# Designing a nanobody against a DUF4304 domain

The target was a DUF4304 domain-containing protein from Pseudomonadota. Its site included a strand surface and neighbouring helices. All structures and changes in binding described here were computed, and none was measured.

Target sequence: MTDEEIDRLLTLPKTVLNPRARGKIERGARKINYDLSSDAGRFSLYIRQNVRISFNFSCGLLYFGQAGAEKITLARYNGSDHPHANAIEESGRTIHGCHIHKATARYIAAGMKPESYAELTSRYTDLRGAIVALVDDCRITGLPSSLTETDTSHAQAQLELFDDSDN

Starting nanobody: QVQLVESGGGLVQPGGSLRLSCAASRSISSSYDVGWYRQAPGKERESVASHEVLFGLLYADSVKGRFTISRDNAKNTVYLQMNSLKPEDTAVYYCTTVLVSTGERSWGQGTQVTVSS

Here is the predicted structure of the unmutated complex.
């Protein structure tokens, strides 16, 4: 798989099949998964967050190939609780903070996890921001609006102005 | 800034049911995660059930299939229906809300649930 093919798969339009998916708690983390369809086959969006450590979160894009027999993580948007070091580019340097993993041909060719390469990011500071960034980057449509709104309280607060006056 | 008042606790026999209510002082619809926690004597406060903007309905394994969280937006009230109660469900139950945009959490004062023969 080439970098050009990875970039095409990342930006290909994808539509949610199960918008009413339910979350669960498993091994100390909140988890939810969405199945995605596309012209290139099936994808999955996974979302997780540690129940105790709010900045220990991840959301990512999985690709299953045209036949659904493959499983590759193309991108992973991590919170700040998981330090990371790139094995090829800067041996020994640790990334601290929110970071985005992306699959690369060189890590695949090295026999490592495809998405091992990561870059520090300031594009988000929380899980909702990570979801918005991933959805925008990967052209995902059909998610519940509650996942993609970055300022739900602002819109809700305007609708409830009279309720706030009692405080 | 949300004030929360729980009610509906009490003494119940094993196998019984209770419905807890939590009245909120303002609208808590789509801007808030809502939930129930409990604390037994000598134990840490633990999540029991929640309805979260990002994750939907979540239940602790110990209560799945027996407890149901719900809300009535017209009454600004959150409920916990507790069925098939067991002695280990004995605890003070707390209602909580989190304003999703800020992480601001509010707690109620709690209501005692005692499951005993």
């Amino acid at each position: 798989m080439t970098d050009e093919e990875i970039d095409r798969l990342l930006t290909l339009p994808k539509t949610v099949l199960n918008p009413r998916a339910r979350g669960k708690i498993e091994r100390g983390a909140r988890k939810i998964n969405y199945d995605l369809s596309s012209d290139a086959g099936r994808f999955s969006l996974y979302i997780r967050q540690n129940v105790r450590i709010s900045f220990n979160f991840s959301c990512g894009l999985l690709y299953f190939g045209q036949a659904g027999a493959e499983k590759i993580t193309l991108a992973r948007y991590n919170g700040s609780d998981h330090p990371h070091a790139n094995a090829i580019e800067e041996s020994g340097r640790t990334i601290h903070g929110c970071h985005i993993h992306k699959a690369t041909a060189r890590y695949i060719a090295a026999g490592m996890k495809p998405e091992s390469y990561a870059e520090l990011t300031s594009r988000y500071t929380d899980l909702r921001g990570a979801i918005v960034a991933l959805v925008d980057d990967c052209r995902i449509t059909g998610l519940p609006s509650s996942l993609t709104e970055t300022d739900t309280s602002h819109a809700q607060a305007q609708l409830e102005l009279f309720d706030d006056s009692d405080n | 800034q949300v004030q929360l008042v729980e009610s509906g606790g009490g003494l119940v026999q094993p196998g019984g049911s209770l419905r807890l209510s939590c009245a909120a002082s303002r609208s808590i619809s789509s801007s808030y995660d809502v939930g129930w926690y409990r604390q037994a004597p000598g134990k840490e406060r633990e999540s029991v059930a929640s309805h979260e903007v990002l994750f939907g309905l979540l239940y602790a394994d110990s209560v799945k299939g027996r407890f149901t969280i719900s809300r009535d937006n017209a009454k600004n009230t959150v409920y916990l229906q507790m069925n098939s109660l067991k002695p280990e469900d004995t605890a003070v139950y707390y209602c909580t809300t989190v304003l999703v945009s800020t992480g601001e959490r509010s707690w109620g004062q709690g209501t005692q649930v005692t499951v005993s023969s």

Numbering runs sequentially along each chain, without an antibody scheme. The starting nanobody, the first running best, engaged through CDR2. Its Glu52 formed a salt bridge with target Arg30, while Phe55 lay among target Arg30, Lys31, Ile32, Ile47, Gln49 and Leu127 and made a backbone hydrogen bond with Gly23. All mutations below are in the nanobody.

## 1. S29K

With S29K, the mutant was predicted to match the running best. In CDR1, Ser29 had only grazed target Gln156 and Glu160, and the lysine found no lasting partner. Although the pose shifted, the added charge apparently went unused, and the starting design was kept.

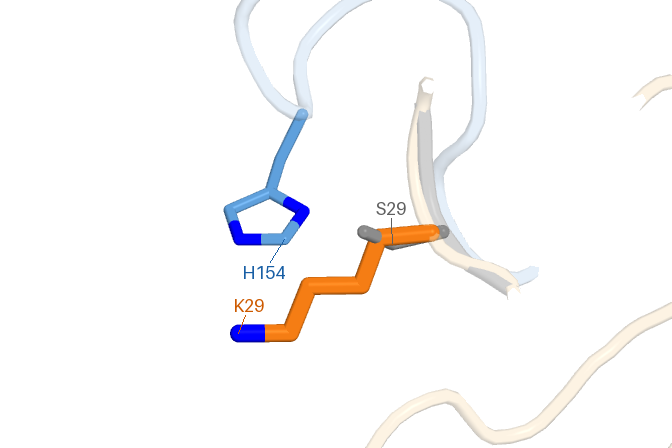
S29K near target His154, with the old binder overlaid on the new pose (old side chain gray, new orange, target residues blue). Each close-up shows one of several predicted models, with close polar atoms joined by dashes; the text follows the consensus of the predictions, so the two can differ.

## 2. R26P

Predicted binding by the R26P mutant trailed that of the running best. Arg26 of CDR1 had no steady partner on the target, yet the mutant could not be placed reliably. Proline may have distorted the loop, but the contacts did not explain the loss.

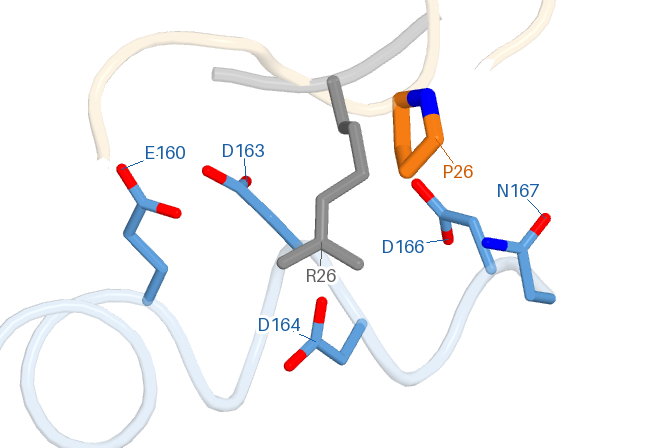
R26P overlaid on the earlier pose, near target Glu160, Asp163 and Asp164.

## 3. S27N, L54F, L57M and S101Y

The mutant combining S27N, L54F, L57M and S101Y probably bound about as strongly, according to the prediction. Phe54 extended the leucine's contact with target Leu127 to Arg128, Ile131 and Leu147. In CDR3, Tyr101 gained a hydrogen bond to target Arg128 and rested against His154, while Asn27 and Met57 merely brushed the surface. These extra contacts brought no net gain, and the set was dropped.

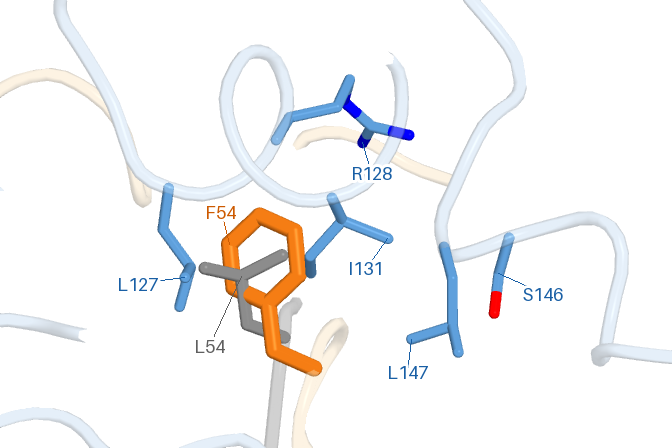
L54F beside target Leu127, Arg128, Ile131 and Leu147.

## 4. S101N

S101N was expected to leave the strength of the complex essentially unchanged. The pose shifted, but neither small polar side chain held a contact with the target. Ser101 was retained.

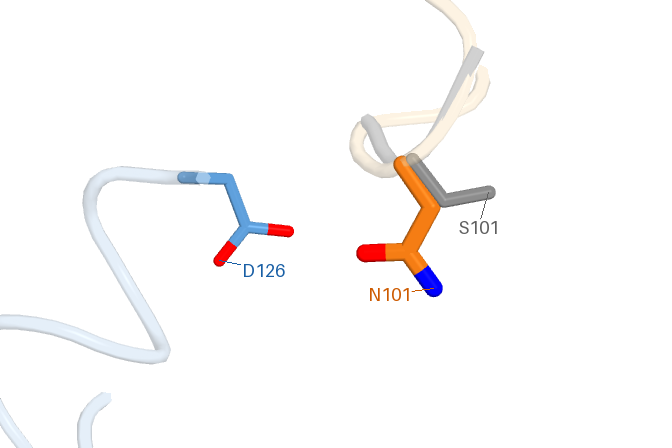
S101N near target Asp126, with the old binder overlaid on the new pose.

## 5. R26N and Y59W

R26N and Y59W left the nanobody a weaker predicted binder. Neither original residue had steadily engaged the target, and the mutant's placement was uncertain. Both replacements of Arg26 had now accompanied losses, suggesting an indirect role for it, although the bulkier Trp59 could also have been responsible here.

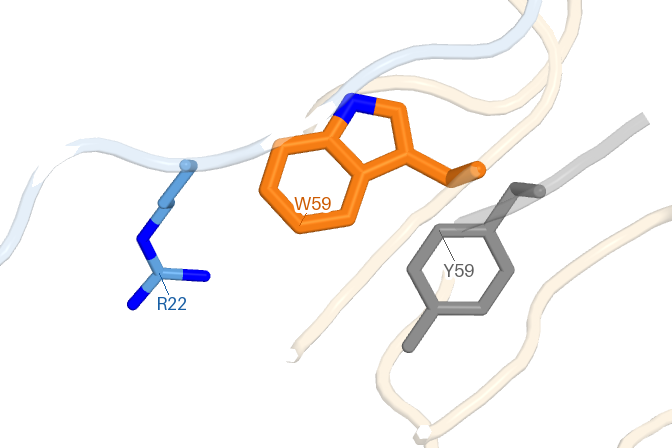
Y59W near target Arg22.

## 6. S27K, V53S and L58W

Compared with the running best, the S27K, V53S and L58W mutant was judged far worse in modelled binding. No dependable pose emerged. Ser27 had been free of contacts, and Val53 had bonded to target Ser146 through its backbone, but Leu58 had lain against target Gly23, Lys24, Ile25 and Arg30. Tryptophan may have been too large there, though its effect was not isolated.

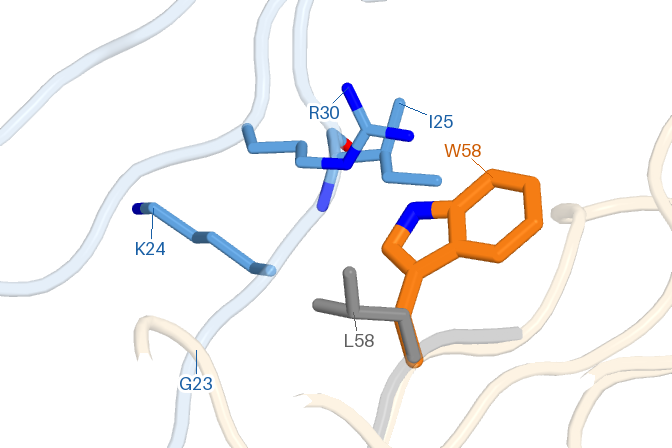
L58W overlaid on the earlier pose, beside target Gly23, Lys24, Ile25 and Arg30.

## 7. V53M

With V53M, the running best was matched in predicted binding. Methionine preserved the hydrogen bond to target Ser146, plausibly because that bond used the nanobody's backbone and not its side chain. Val53 stayed.

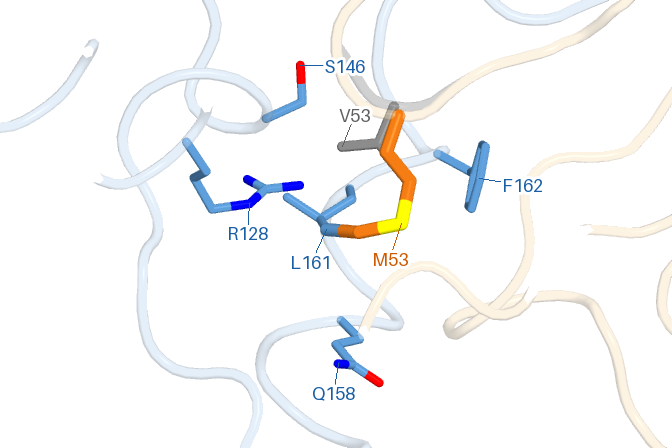
V53M near target Arg128, Ser146 and Phe162.

## 8. L54F

Computed binding by the L54F mutant surpassed that of the running best. Leu54 had rested against target Leu127, whereas phenylalanine also reached Arg128 and Ile131. The ring probably covered more of this largely nonpolar helical patch, and in the shifted pose Phe55 also met target Arg48. The companion mutations in mutant 3 had apparently masked this benefit. L54F became the running best.

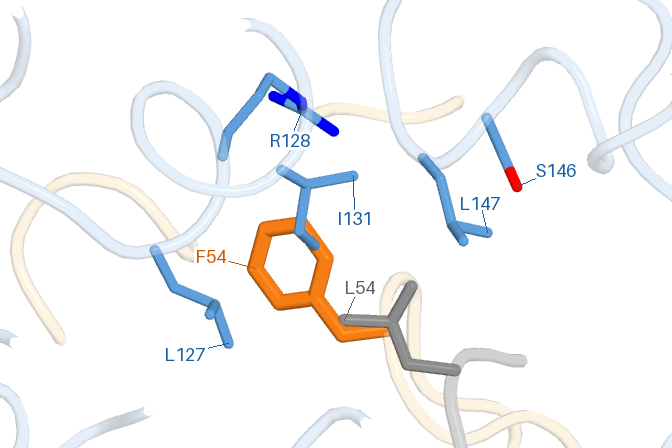
L54F beside target Leu127, Arg128 and Ile131.

## 9. S31E and F55L

The S31E and F55L mutant probably bound less strongly, by prediction. Ser31 had skimmed target Thr150, and glutamate found no partner. Leu55 lost all of phenylalanine's contacts, including the backbone bond to target Gly23, and lay against target Tyr46 and Leu62 in a different pose. The ring may have anchored the original orientation, though S31E could have contributed to the loss.

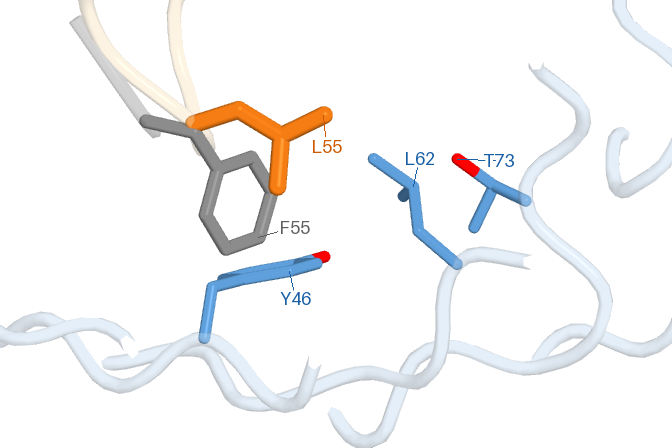
F55L near target Tyr46, Leu62 and Thr73, with the old binder overlaid on the new pose.

## 10. L58V and V98R

Together, L58V and V98R were expected to strengthen the complex. Val58 kept leucine's contacts with target Gly23 and Lys24 and regained Ile25, while position 98 in CDR3 had no steady contact before or after. As the pose shifted, Ser31 met target His154, and Val53 and Leu57 made backbone hydrogen bonds to target Ser146 and Gly23, respectively. The gain may have come from this reseating. Both mutations entered the running best.

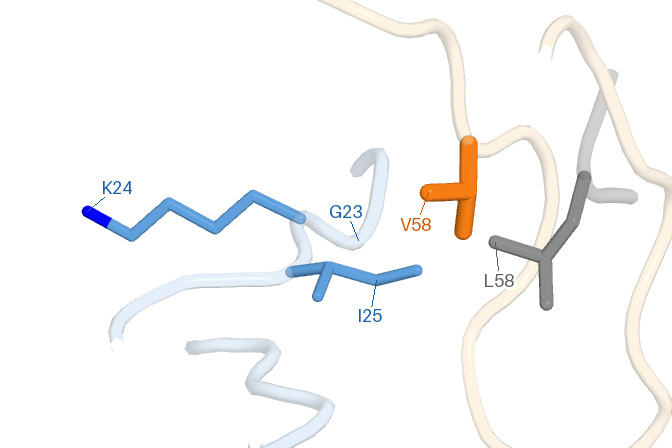
L58V beside target Gly23, Lys24 and Ile25.

## 11. S29N, S30N, L57P and V100I

S29N, S30N, L57P and V100I left the nanobody a far weaker predicted binder, with no trustworthy placement. The serines had only brushed target His154, and Val100 had grazed target Arg128. Leu57 had contacted target Arg22 and made a backbone bond with Gly23. Proline lacks an amide hydrogen and restricts the backbone, but the loss could not be assigned to any one mutation.

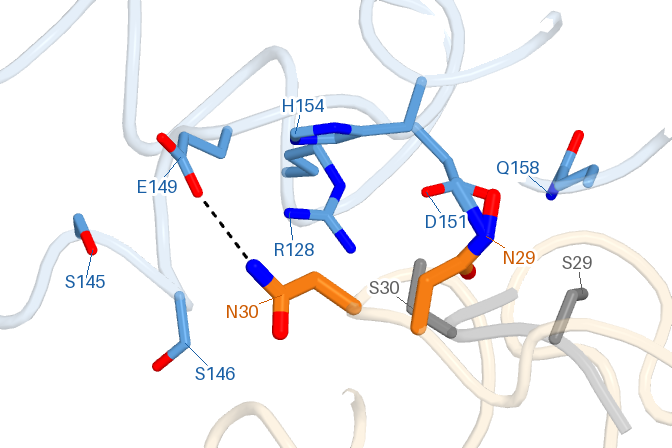
S30N and S29N near target Arg128, Asp151 and His154.

## 12. S27T, S31E and F55Y

The S27T, S31E and F55Y mutant was judged far worse than the running best in computed binding, and its pose was unresolved. Position 27 had made no steady contact, but Ser31 had hydrogen-bonded to target His154. Tyrosine's hydroxyl may have suited the Phe55 site, lined by target Ile32, Ile47 and Leu127, poorly. As in mutant 9, S31E confounded that reading.

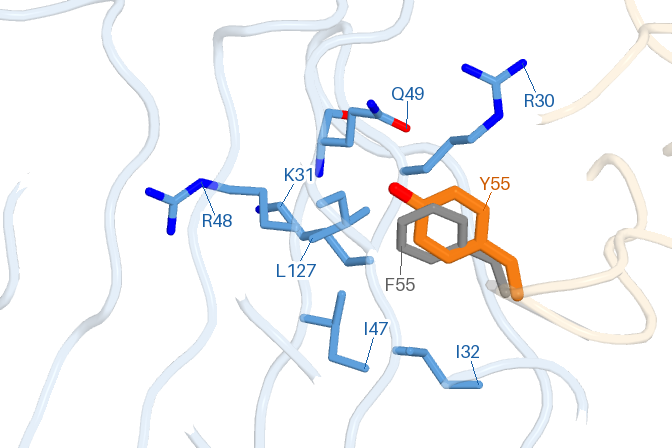
F55Y overlaid on the earlier pose, among target Arg30, Ile32, Ile47 and Leu127.

## 13. S30N, S31N, L57P and V58L

With S30N, S31N, L57P and V58L, the running best was outperformed in predicted binding. Where Ser30 had grazed target His154, Asn30 hydrogen-bonded through its backbone to target Arg128 and Asp151, and through its side chain to the backbone of Glu149 and Asp151. An amide, able to donate and accept, suits such a polar loop.

Asn31 traded serine's bond to target His154 for light contacts, Pro57 lost leucine's contacts, and Leu58 covered the same residues as valine. Thr102 gained a backbone bond to target Ser54, while Val53 lost its own. All four mutations were carried forward, so S30N and L57P, both present in mutant 11, were tolerated in this setting.

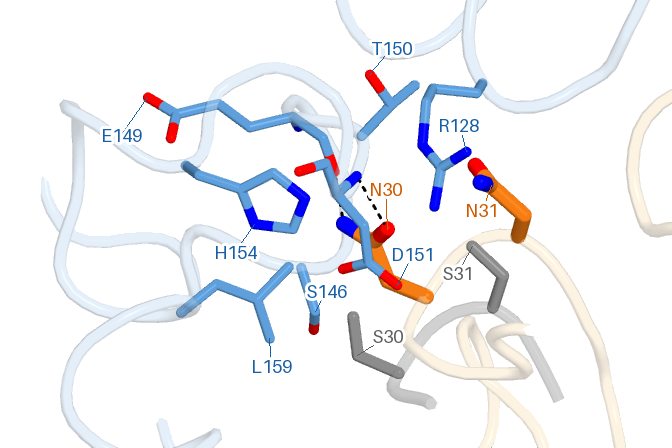
S30N and S31N near target Arg128, Glu149, Thr150 and Asp151.

## 14. N30S, N31S, E52D and R98V

Predicted binding by the N30S, N31S, E52D and R98V mutant fell far behind the running best, and no reliable pose was found. The mutations removed Asn30's amide, the lightly engaged Asn31, and Arg98, which by then hydrogen-bonded to target Gln49 despite lying near the like-charged Arg30. The shorter Asp52 may also have struggled to keep the salt bridge with target Arg30. These effects could not be separated.

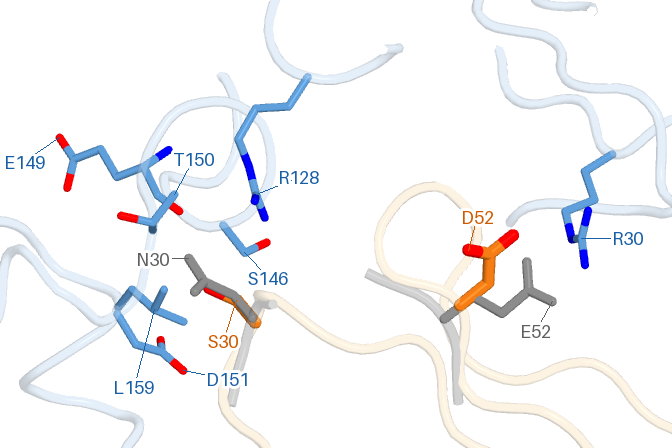
N30S and E52D overlaid on the earlier pose, near target Arg30, Arg128 and Asp151.

## 15. F54Y and L58Y

The F54Y and L58Y mutant probably bound far less strongly, according to the prediction. Tyr54 kept phenylalanine's contacts and added a hydrogen bond to the backbone of target Arg128, but Tyr58 lost hold of target Gly23, Lys24 and Ile25. In the shifted pose, Phe55 left target Leu127, and Asn30 and Thr102 lost hydrogen bonds. The new bond, and fresh contacts with target Thr150 and Phe162, apparently did not compensate.

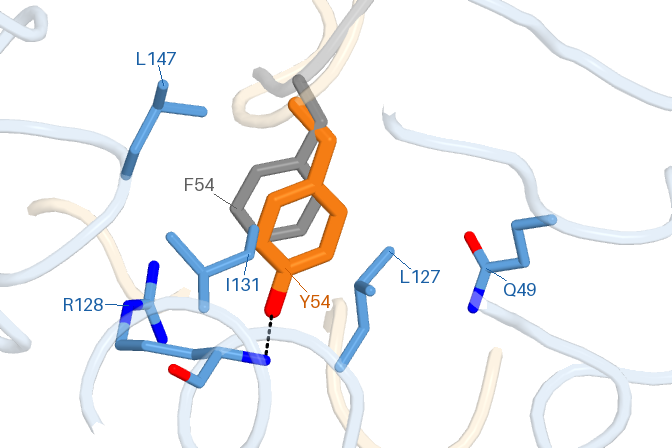
F54Y among target Leu127, Arg128, Ile131 and Leu147.

## 16. F54L, L58F and Y59F

F54L, L58F and Y59F were together expected to strengthen the complex. Leu54 gave up target Ile131 but kept Leu127, Arg128 and Leu147. Unlike tyrosine, Phe58 preserved the contacts with target Gly23, Lys24 and Ile25. Phe59 reached target Asp163 and Asp164, where Tyr59 had made no steady contact.

The pose shifted, bringing His51 against target Phe162 and Pro57 against target Arg22, and restoring Val53's backbone bond. The set became the running best, suggesting that the preferred size at position 54 depended on its neighbours.

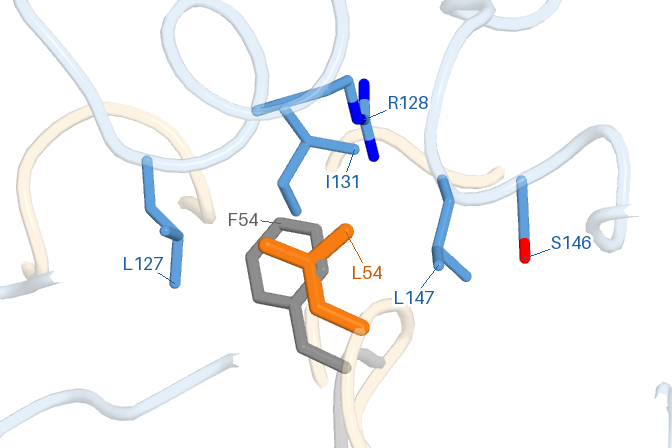
F54L beside target Leu127, Arg128, Ile131 and Leu147.

## 17. S29T, N30T, F55L and G103D

S29T, N30T, F55L and G103D left the nanobody a far weaker predicted binder, without a credible pose. Ser29 and Gly103 had only grazed target Asp151 and Ser54, respectively. Asn30 and Phe55 had been deeply engaged, so losing the amide and the ring was a plausible, though unisolated, cause.

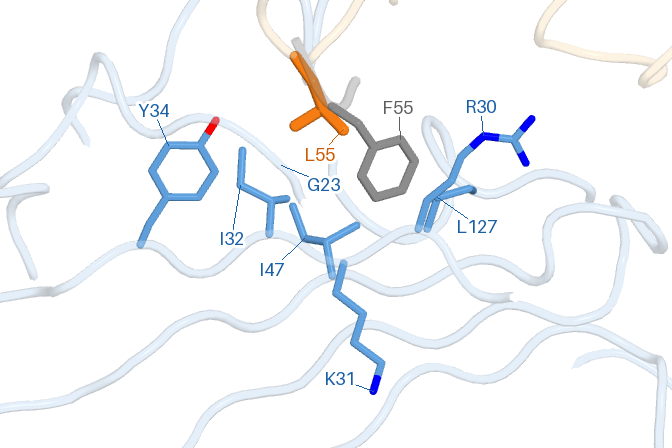
F55L overlaid on the earlier pose, among target Gly23, Arg30, Ile32, Ile47 and Leu127.

## What the predictions favor

Mutant 16 was the overall best, with a confidently modelled interface and far better predicted binding than the start. It carried S30N, S31N, L57P, L58F, Y59F and V98R.

Final nanobody: QVQLVESGGGLVQPGGSLRLSCAASRSISNNYDVGWYRQAPGKERESVASHEVLFGPFFADSVKGRFTISRDNAKNTVYLQMNSLKPEDTAVYYCTTRLVSTGERSWGQGTQVTVSS

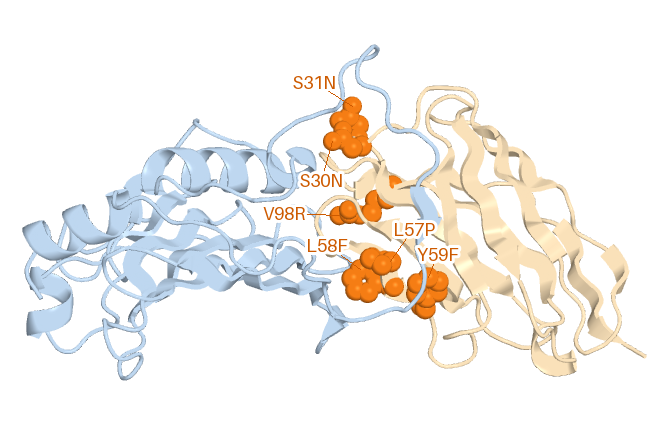
The final complex, with the target pale blue, the nanobody pale orange and side chains that differ from the start as orange spheres.

The predictions favored a nonpolar CDR2 core: Phe55 among target Ile32, Ile47 and Leu127, leucine or phenylalanine at 54 against the helical patch, and valine, leucine or phenylalanine at 58 over target Gly23 to Ile25. Around it, they favored Glu52 paired with target Arg30 and Asn30 bonded to the backbone of target Glu149 and Asp151. Phe59 lay against the target's tail, and framework residues Gly65, Ile69 and Arg71 made backbone bonds with target Asp164, Phe162 and Glu160, respectively.

The predictions disfavored replacing Arg26 or Phe55, shortening Asn30 or Glu52, and introducing glutamate at 31, tyrosine at 54, or tyrosine or tryptophan at 58. Most of these cautions came from combined mutations, so they were only suggestive for individual positions.